# Antibody recognition of ribosomal protein uL18

The target is large ribosomal subunit protein uL18 from Clostridium botulinum.

Target sequence: MFKKVDKKASRTKRHLRVRKKVFGTPDRPRLSVFRSEKNIYAQIIDDVNAVTIVAASSLDKEFSTNGGNKEGAKLVGAAVAKKAIEKGITEVVFDRGGYVYHGRVQELAEGAREAGLKF

Starting antibody Fv, numbered sequentially along each chain: VH: EVQLVESGAEVKKPGSSVKVSCKASGDTSDNPIFSWVRQAPGQGLEWMGGIVLGIDYTNYAQKFQGRVTITADESTSTAYMELSSLRSEDTAVYYCARKEPTPINPFRPVVSFGVWGQGTTVTVSS VL: QSALTQPASVSGSLGQSVTISCTGSSSIDIGYNNVSWYQQHPGKAPNLMIYDTNRASGVSNRFSGSKSGNTASLTISGLQAEDEADYYCSSIYGRKYTVFGGGTKLTVL

A model of the two together, with the target as the first chain:
């Protein structure tokens, strides 16, 4: 009898491995991505003080964007980057959240870069 | 299960420096966050600064900027705090403390000083 | 002067409840940042009681933490003699500096 793979548990384990190399500081915080079936979320996090500095998601009312596609993901990336830059943050460490750097995750990162974040 | 053991009490003259050590045992974290907090007699707690092992990040309270240096030796899991140009008002108990990221959710960690050393008494007198 | 303001002292009788406040200055957003509470008995290191609004492991359910506006509160119910101690709140100032409140001496009458 084979075991069912728990996709949430497997992704959490991969995310913990990524965190070994990715740690946000106040000066260079962590850009973290979470993806659901219809939505995508980004946070900029200081791991030293456990503070979410800014956040953006496809659920933000100002967007009315489709978080299930690449174009919406790119807009979320640009939005979180704009918020970060308004607070004086220009550099981040990217945390792909245990996801493969592809699709919506990649587009979110590219949107953030185009809006001016360095990583 | 993490324990912090600090170096022993020190008596120093004004103008000298002191270096306090803090050895962690049982620590399995990849990026432990150590802080130094002092308490002068009859006074409250005062954060001096901290260090994150693994990424070489250090941050100092503005009051101590230029006088305090925090370093670490990852191979021995030991943090060090050196305070220079000592004055009588630096007489205090110096605590090391460890923050643990408590990832209830990997996107919203909670940190706090859950483990403290026993304190190192530093007396500055002539 | 401190970014976190606590009363210097509070008192309560055995079996009663007390609440210790911790109010952030305009430069610190307690509703946004985590707030922690520490208990310190004379001659001992501080002991973590509350991280944000959660009890630390092993802490009695007589201790609870809450936040409203820019004020955090530590409530101790069913006061016991061993609750007599100094209590400190802690949070973050300027996005990167840890700060402690000035401390509150709790006297159990």
């Amino acid at each position: 009898m084979f075991k069912k793979v728990d996709k949430k548990a497997s992704r959490t384990k991969r995310h913990l491995r990524v965190r070994k190399k990715v740690f946000g500081t106040p000066d260079r915080p962590r850009l973290s991505v979470f993806r659901s079936e219809k939505n995508i979320y980004a946070q900029i996090i200081d791991d030293v003080n456990a503070v979410t500095i800014v956040a953006a998601s496809s659920l933000d009312k100002e967007f009315s964007t489709n978080g299930g596609n690449k174009e919406g993901a790119k807009l979320v990336g640009a939005a979180v980057a704009k918020k970060a830059i308004e607070k004086g943050i220009t550099e981040v460490v990217f945390d792909r959240g245990g996801y493969v750097y592809h699709g919506r995750v990649q587009e979110l990162a590219e949107g953030a870069r185009e809006a001016g974040l360095k990583f | 299960e993490v324990q912090l053991v600090e170096s022993g009490a020190e008596v120093k003259k004004p103008g000298s420096s002191v270096k306090v050590s803090c050895k962690a045992s049982g620590d399995t974290s990849d990026n432990p966050i150590f802080s130094w907090v002092r308490q002068a007699p009859g006074q409250g707690l005062e954060w001096m600064g901290g260090i994150v092992l693994g990424i070489d990040y250090t941050n100092y309270a503005q009051k101590f900027q230029g006088r305090v240096t925090i370093t670490a030796d990852e191979s021995t899991s030991t943090a060090y705090m050196e305070l220079s140009s000592l004055r009588s008002e630096d007489t205090a108990v110096y605590y090391c403390a460890r923050k643990e990221p408590t990832p209830i959710n990997p996107f919203r960690p909670v940190v706090s000083f859950g483990v403290w050393g026993q304190g190192t008494t530093v007396t500055v007198s002539s | 002067q401190s970014a976190l303001t606590q009363p210097a002292s509070v008192s309560g009788s055995l079996g009663q409840s007390v609440t210790i406040s911790c109010t952030g200055s305009s430069s610190i957003d307690i509703g946004y940042n985590n707030v922690s509470w520490y208990q310190q008995h004379p001659g001992k290191a501080p002991n973590l009681m509350i991280y944000d609004t959660n009890r630390a492991s092993g802490v009695s359910n007589r201790f609870s933490g809450s936040k409203s506006g820019n004020t955090a509160s530590l409530t101790i119910s069913g006061l016991q003699a061993e609750d007599e101690a100094d209590y400190y709140c802690s949070s973050i100032y300027g996005r990167k500096y840890t700060v402690f409140g000035g401390g509150t001496k709790l006297t159990v009458l």

All structures and binding outcomes here are predictions from a modelled interface, not measurements.

## Contacts around target F23 and P26

The first mutant, VH N31F/P106L with VL N33R, is predicted to be neutral. In CDR-H1, VH N31 rests against target F23, and the larger phenylalanine also reaches target K20 and K21. The other new side chains make little contact, while VL Y32 loses its packing against target V51. The starting design remains the parent sequence.

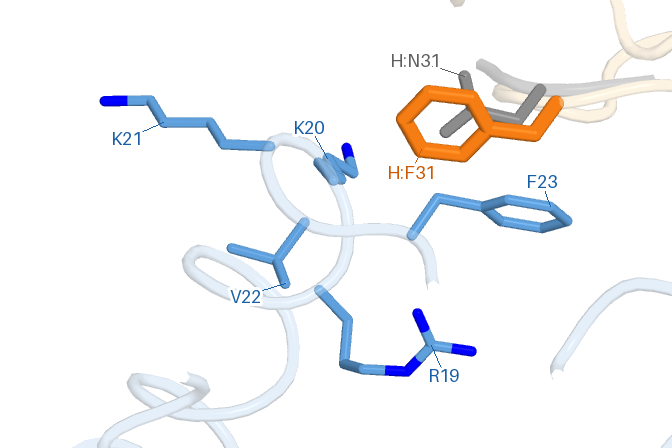
VH N31F beside target K20, K21 and F23, with the old side chain gray, the new one orange and target residues blue. In every panel, a dashed line is a polar contact in that particular model; the text follows the consensus of the predictions, so the two can differ.

VH Y57T/P106D/R108S is predicted to be strongly deleterious. VH Y57, in CDR-H2, normally covers target T25, P26 and V48, whereas the two CDR-H3 positions scarcely meet the target. The mutant cannot be placed reliably, so loss of the broad aromatic surface is only a plausible cause.

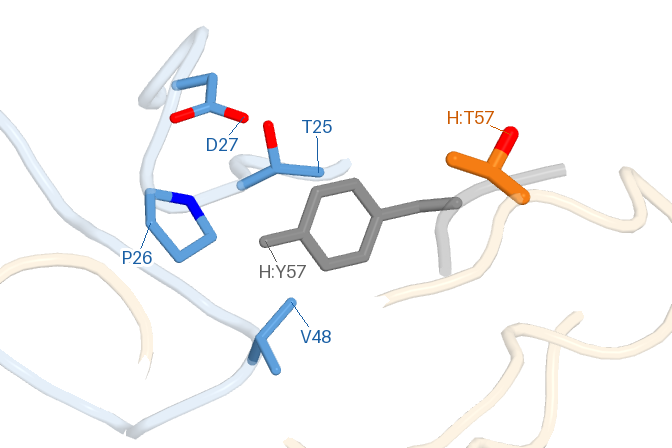
VH Y57T laid onto the parent pose, near target T25, P26, D27 and V48.

With VH N31H/R108A and VL K96S, the antibody is less likely to bind, by the model. In the parent sequence, VL K96 of CDR-L3 lies against target P26 and forms a salt bridge with target D27. Serine cannot supply that charge, although an uncertain pose and the accompanying substitutions leave the cause open.

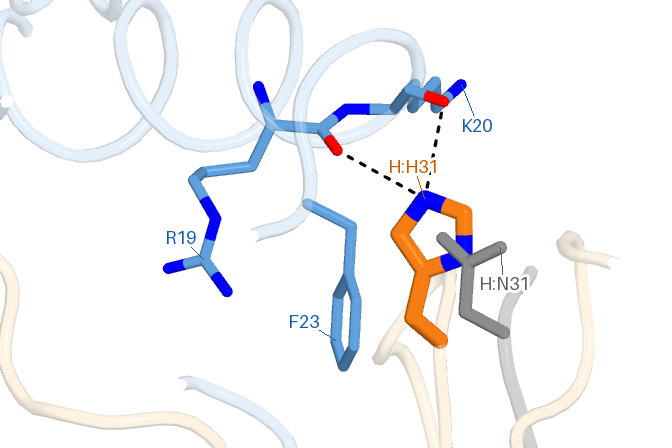
VH N31H beside target R19, K20 and F23.

VH N31Y alone is predicted to be neutral and is not retained. Tyrosine meets target F23 just as asparagine does, so in this background the added ring finds no new partner.

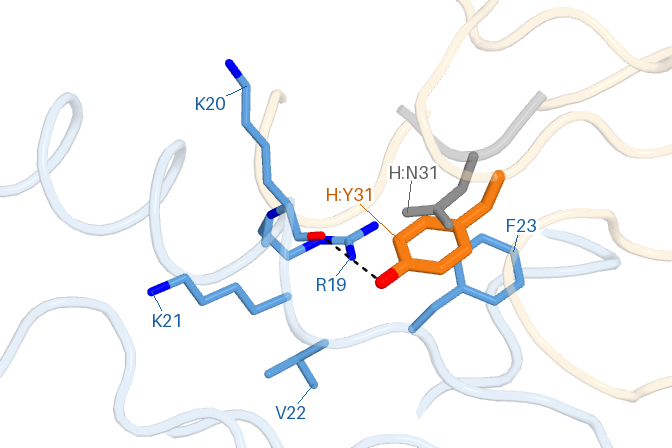
VH N31Y alongside target residues R19 to F23.

## CDR-H3 near target A50

The combination of VH P101I/P109A and VL I92L is predicted to be beneficial and becomes the parent sequence. VH I101 grazes target D47 and A50, where proline had no stable contact, while VH A109 keeps only a trace of the former packing on A50. VL L92, like isoleucine, sits against target N49. The pose shifts, and VH F107 gains packing against target Q43. Removing two prolines may let CDR-H3 settle differently, but no single substitution can take the credit.

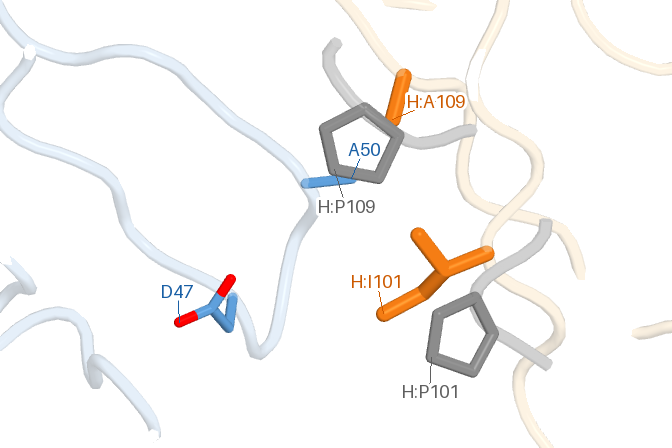
VH P101I/P109A near target D47 and A50, with the old binder laid onto the new pose.

## CDR-H1 and CDR-H2 along target R14 to F23

VH I55R/F107L with VL R95K is predicted to be harmful. VH R55 preserves the contact with target F23 and adds a hydrogen bond to the target K21 backbone. However, VH position 107 loses its backbone hydrogen bonds to target Q43 and T52, VL position 95 loses its bond to the target P26 backbone, and VH N31 leaves F23. These losses may outweigh the gains, which also include VH V111 packing against target A50.

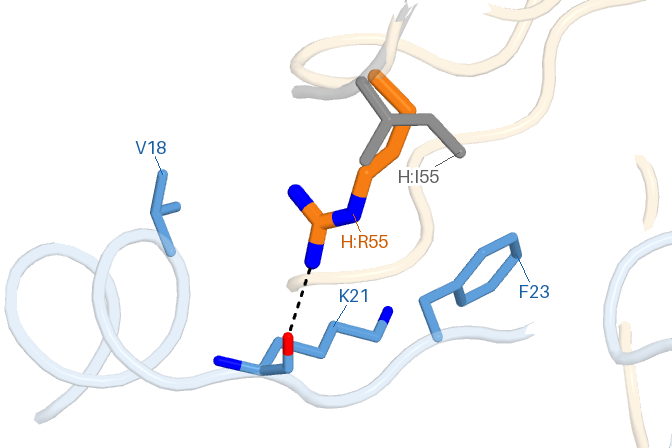
VH I55R near target V18, K21 and F23, with the old binder superimposed on the new pose.

The mutant VH D30E/G54Y/Y57F is less likely to bind, by the model. Two previously unengaged positions find partners: VH E30 forms a salt bridge with target R14, and VH Y54 lies against target H15 and V18. VH F57 keeps the packing of tyrosine, and VH V111 again gains target A50 as VH N31 loses target F23. The contacts do not readily explain the result, and show that a wider interface need not be a better one.

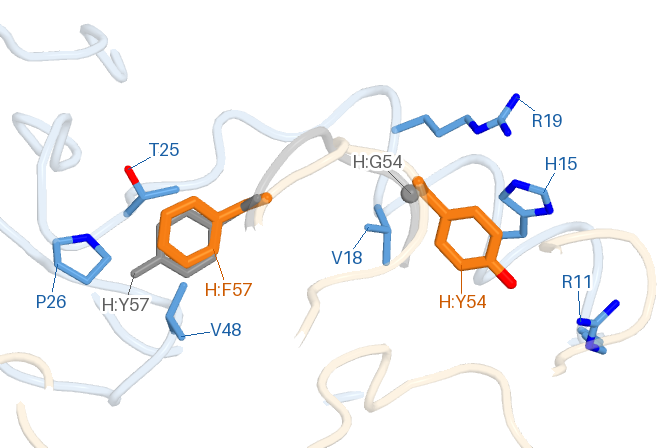
VH G54Y/Y57F near target H15, V18, T25, P26 and V48, with the old binder laid onto the new pose.

Pairing VH N31Y with VL Y93E is predicted to be helpful, and both substitutions are carried forward. VH Y31 keeps target F23 and now also packs against target K21, forming a hydrogen bond to its backbone. VL position 93 has no stable contact before or after. Since VH N31Y alone was neutral earlier, the gain may reflect the altered background, an indirect effect of VL E93, or both.

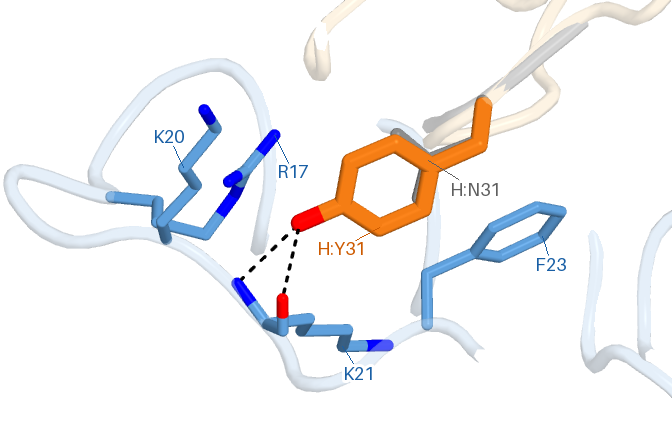
VH N31Y near target R17, K20, K21 and F23, with the old binder superimposed on the new pose.

## CDR-L3 at target P26 and D27

VH R108W/A109I with VL K96H is predicted to be deleterious. VL H96 still lies against target P26, but a hydrogen bond replaces the salt bridge to target D27, and a mostly uncharged histidine probably suits that carboxylate less well. The VH positions exchange contact with target F2 for T52 and A50, respectively. Packing of VH I33 on target V48 and VH V111 on target N49 also disappears.

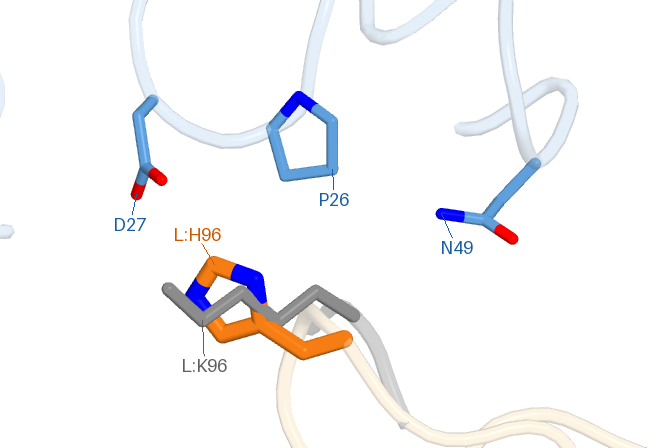
VL K96H beside target P26, D27 and N49.

By the model, VH G54N with VL R95K is less likely to bind. VH position 54 stays out of contact. VL K95 gains a salt bridge to target D27 but gives up hydrogen bonds to target N49 and the P26 backbone, and VH Y31 loses its bond to target K21. Positive charge alone seems insufficient to replace arginine, whose guanidinium group offers more ways to donate hydrogen bonds.

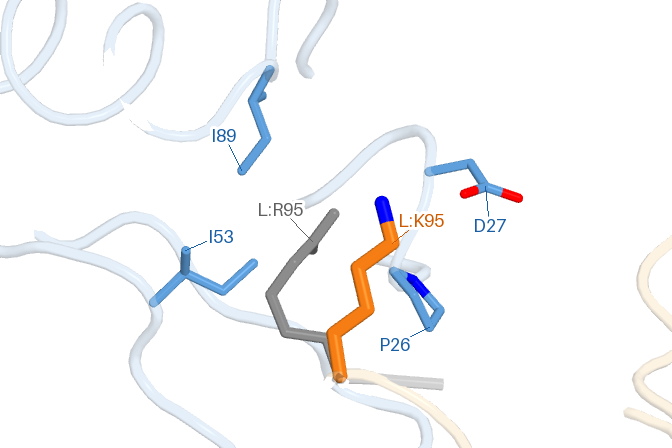
VL R95K with target P26, D27, I53 and I89.

The substitutions VH P106V and VL R95Y are together predicted to be harmful. VH V106 retains the main-chain hydrogen bond with target F2 but loses proline's packing on target M1. VL Y95 rests against target P26 without either former hydrogen bond. Both changes may contribute.

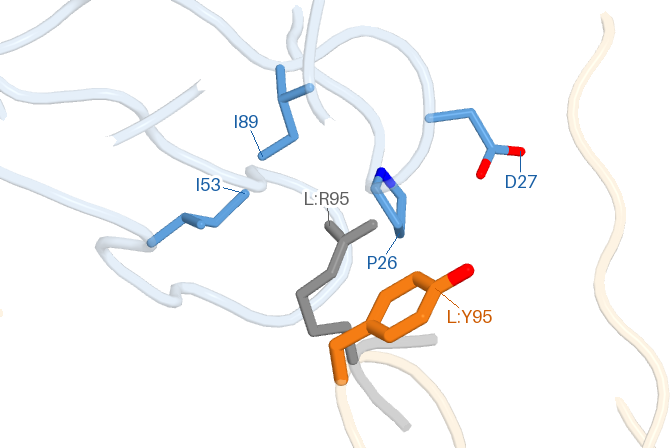
VL R95Y with target P26, D27, I53 and I89.

## The surface around target V48

VH I33K, in CDR-H1, is predicted to be deleterious. Isoleucine spans target F23 and V48, whereas lysine keeps only V48. The pose shifts, creating contacts with target V48, N49 and T52 but separating VH Y31 from target K21 and VH V52 from target F23. A charged side chain appears poorly suited to bridging these two nonpolar residues.

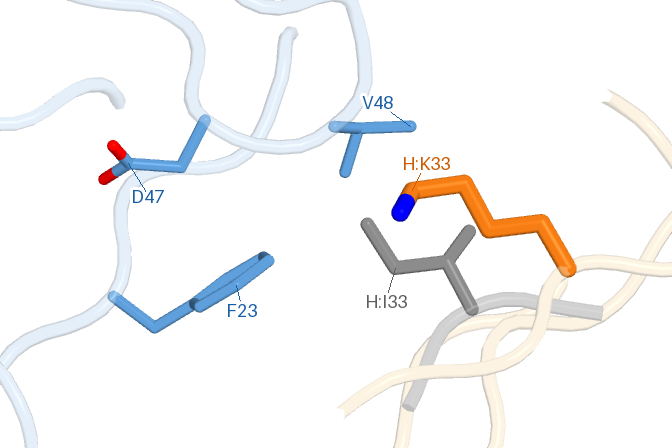
VH I33K beside target F23, D47 and V48.

The mutant carrying VH T28E/Y57L and VL Y32I is far less likely to bind, by the model. VH L57 reaches target T25 but no longer P26 or V48. In CDR-L1, VL I32 only brushes target V51 and loses tyrosine's hydrogen bond to the target T52 backbone. VH position 28 remains unengaged, while VH V52 gains packing on target V48 and VH Y31 loses it on K21. Removal of the two aromatic rings is the likely cost.

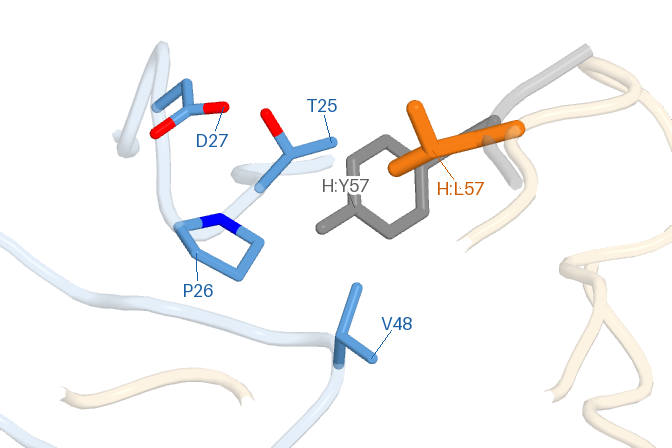
VH Y57L, from the combined mutant, with target T25, P26, D27 and V48.

On its own, VH Y57L is predicted to be strongly deleterious. No dependable pose emerges, but this substitution is evidently sufficient for a large loss. Hydrophobicity alone seems inadequate here: a flat ring probably covers target T25, P26 and V48 in a way that branched leucine cannot.

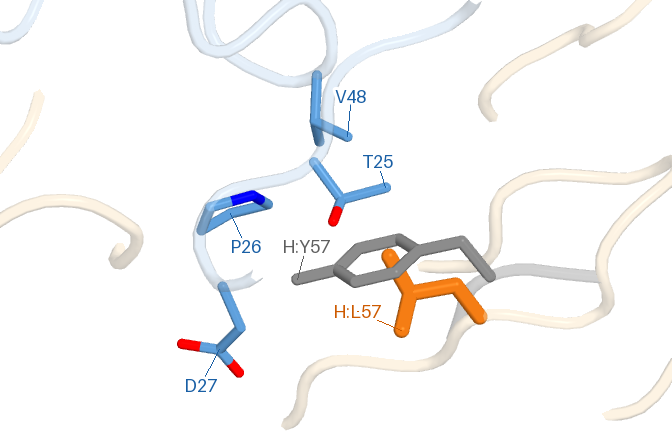
VH Y57L alone, with target T25, P26, D27 and V48.

## Target N49 and the surrounding loops

VH V111A is predicted to be beneficial and enters the parent sequence. Both side chains at this CDR-H3 position pack against target N49, so the contacts do not explain the gain. The smaller alanine may relieve crowding.

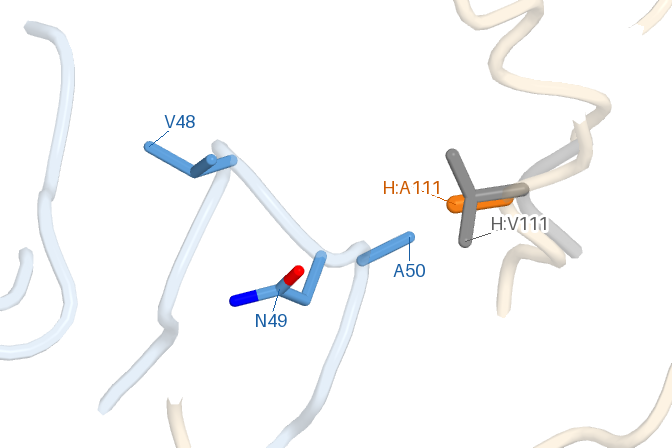
VH V111A beside target V48, N49 and A50.

VH K99M with VL L92E is predicted to be very harmful. In the parent sequence, VH K99 of CDR-H3 donates hydrogen bonds to target N49 and the V48 backbone, while VL L92 packs against N49. Methionine cannot make those bonds, and glutamate brings charge to a packing position. Either could be responsible, and the mutant's pose is unresolved.

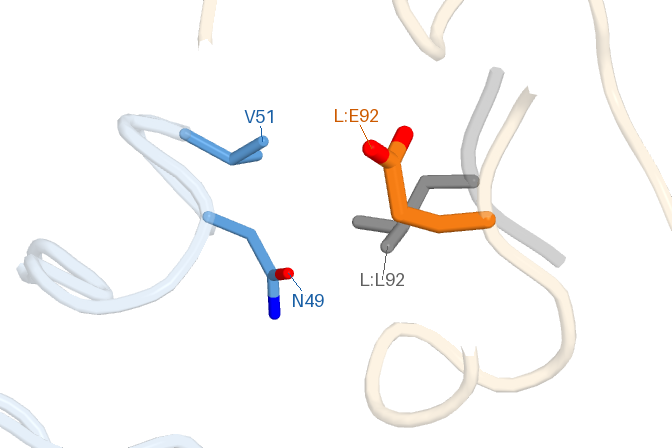
VL L92E near target N49 and V51.

With VH Y31W/A109V and VL L92V, the antibody is much less likely to bind, by the model. VH W31 keeps packing on target K21 and F23 but loses target K20 and the hydrogen bond to K21. VH V109 leaves target F2 for a glancing contact with A50, while VL V92 still meets target N49. The pose shifts, detaching VH I101 from target A50 and VH P106 from target M1 and F2. Added bulk at VH 109 may disturb CDR-H3, though its effect is not isolated.

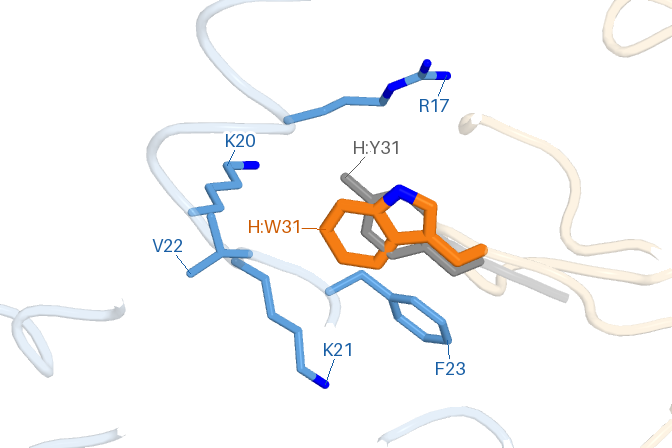
VH Y31W beside target R17, K20, K21, V22 and F23.

## The interface as a whole

The best design carries VH N31Y/P101I/P109A/V111A and VL I92L/Y93E. By the model, it is far more likely to bind than the starting antibody, and its interface is predicted with confidence.

Final sequence: VH: EVQLVESGAEVKKPGSSVKVSCKASGDTSDYPIFSWVRQAPGQGLEWMGGIVLGIDYTNYAQKFQGRVTITADESTSTAYMELSSLRSEDTAVYYCARKEITPINPFRAVASFGVWGQGTTVTVSS VL: QSALTQPASVSGSLGQSVTISCTGSSSIDIGYNNVSWYQQHPGKAPNLMIYDTNRASGVSNRFSGSKSGNTASLTISGLQAEDEADYYCSSLEGRKYTVFGGGTKLTVL

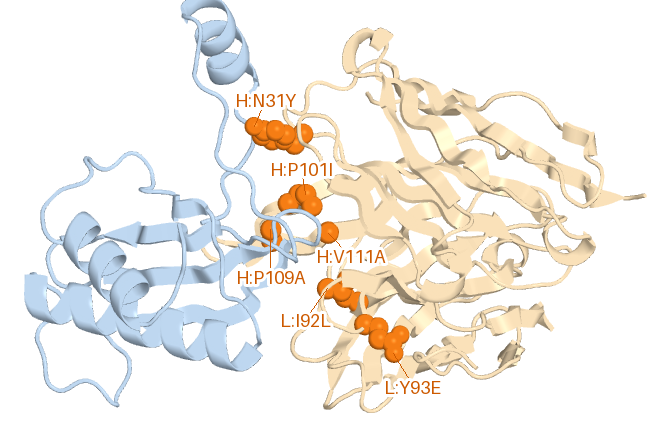
The final complex, with the target pale blue, the binder pale orange and side chains that differ from the start as orange spheres.

The predictions favor nonpolar cover over target F23, P26 and V48, edged with hydrogen bonds. The clearest preferences are an aromatic ring at VH 57 and an aliphatic side chain at VH 33, with VH V52 and I55 completing the packing on F23. Evidence from combined substitutions supports tyrosines at VH 31 and VL 32, lysine at VH 99 and arginine at VL 95, all bonding to the target backbone, plus lysine at VL 96 opposite target D27.

Around target N49, the favored arrangement has a small side chain at VH 111 and leucine at VL 92. Elsewhere in CDR-H3, it has VH I101 against target A50, and VH P106, F107 and A109 against target M1 and F2. The predictions argue against removing the ring at VH 57, introducing charge at VH 33 and, less certainly, enlarging VH A109 or trading established backbone hydrogen bonds for new contacts at the rim.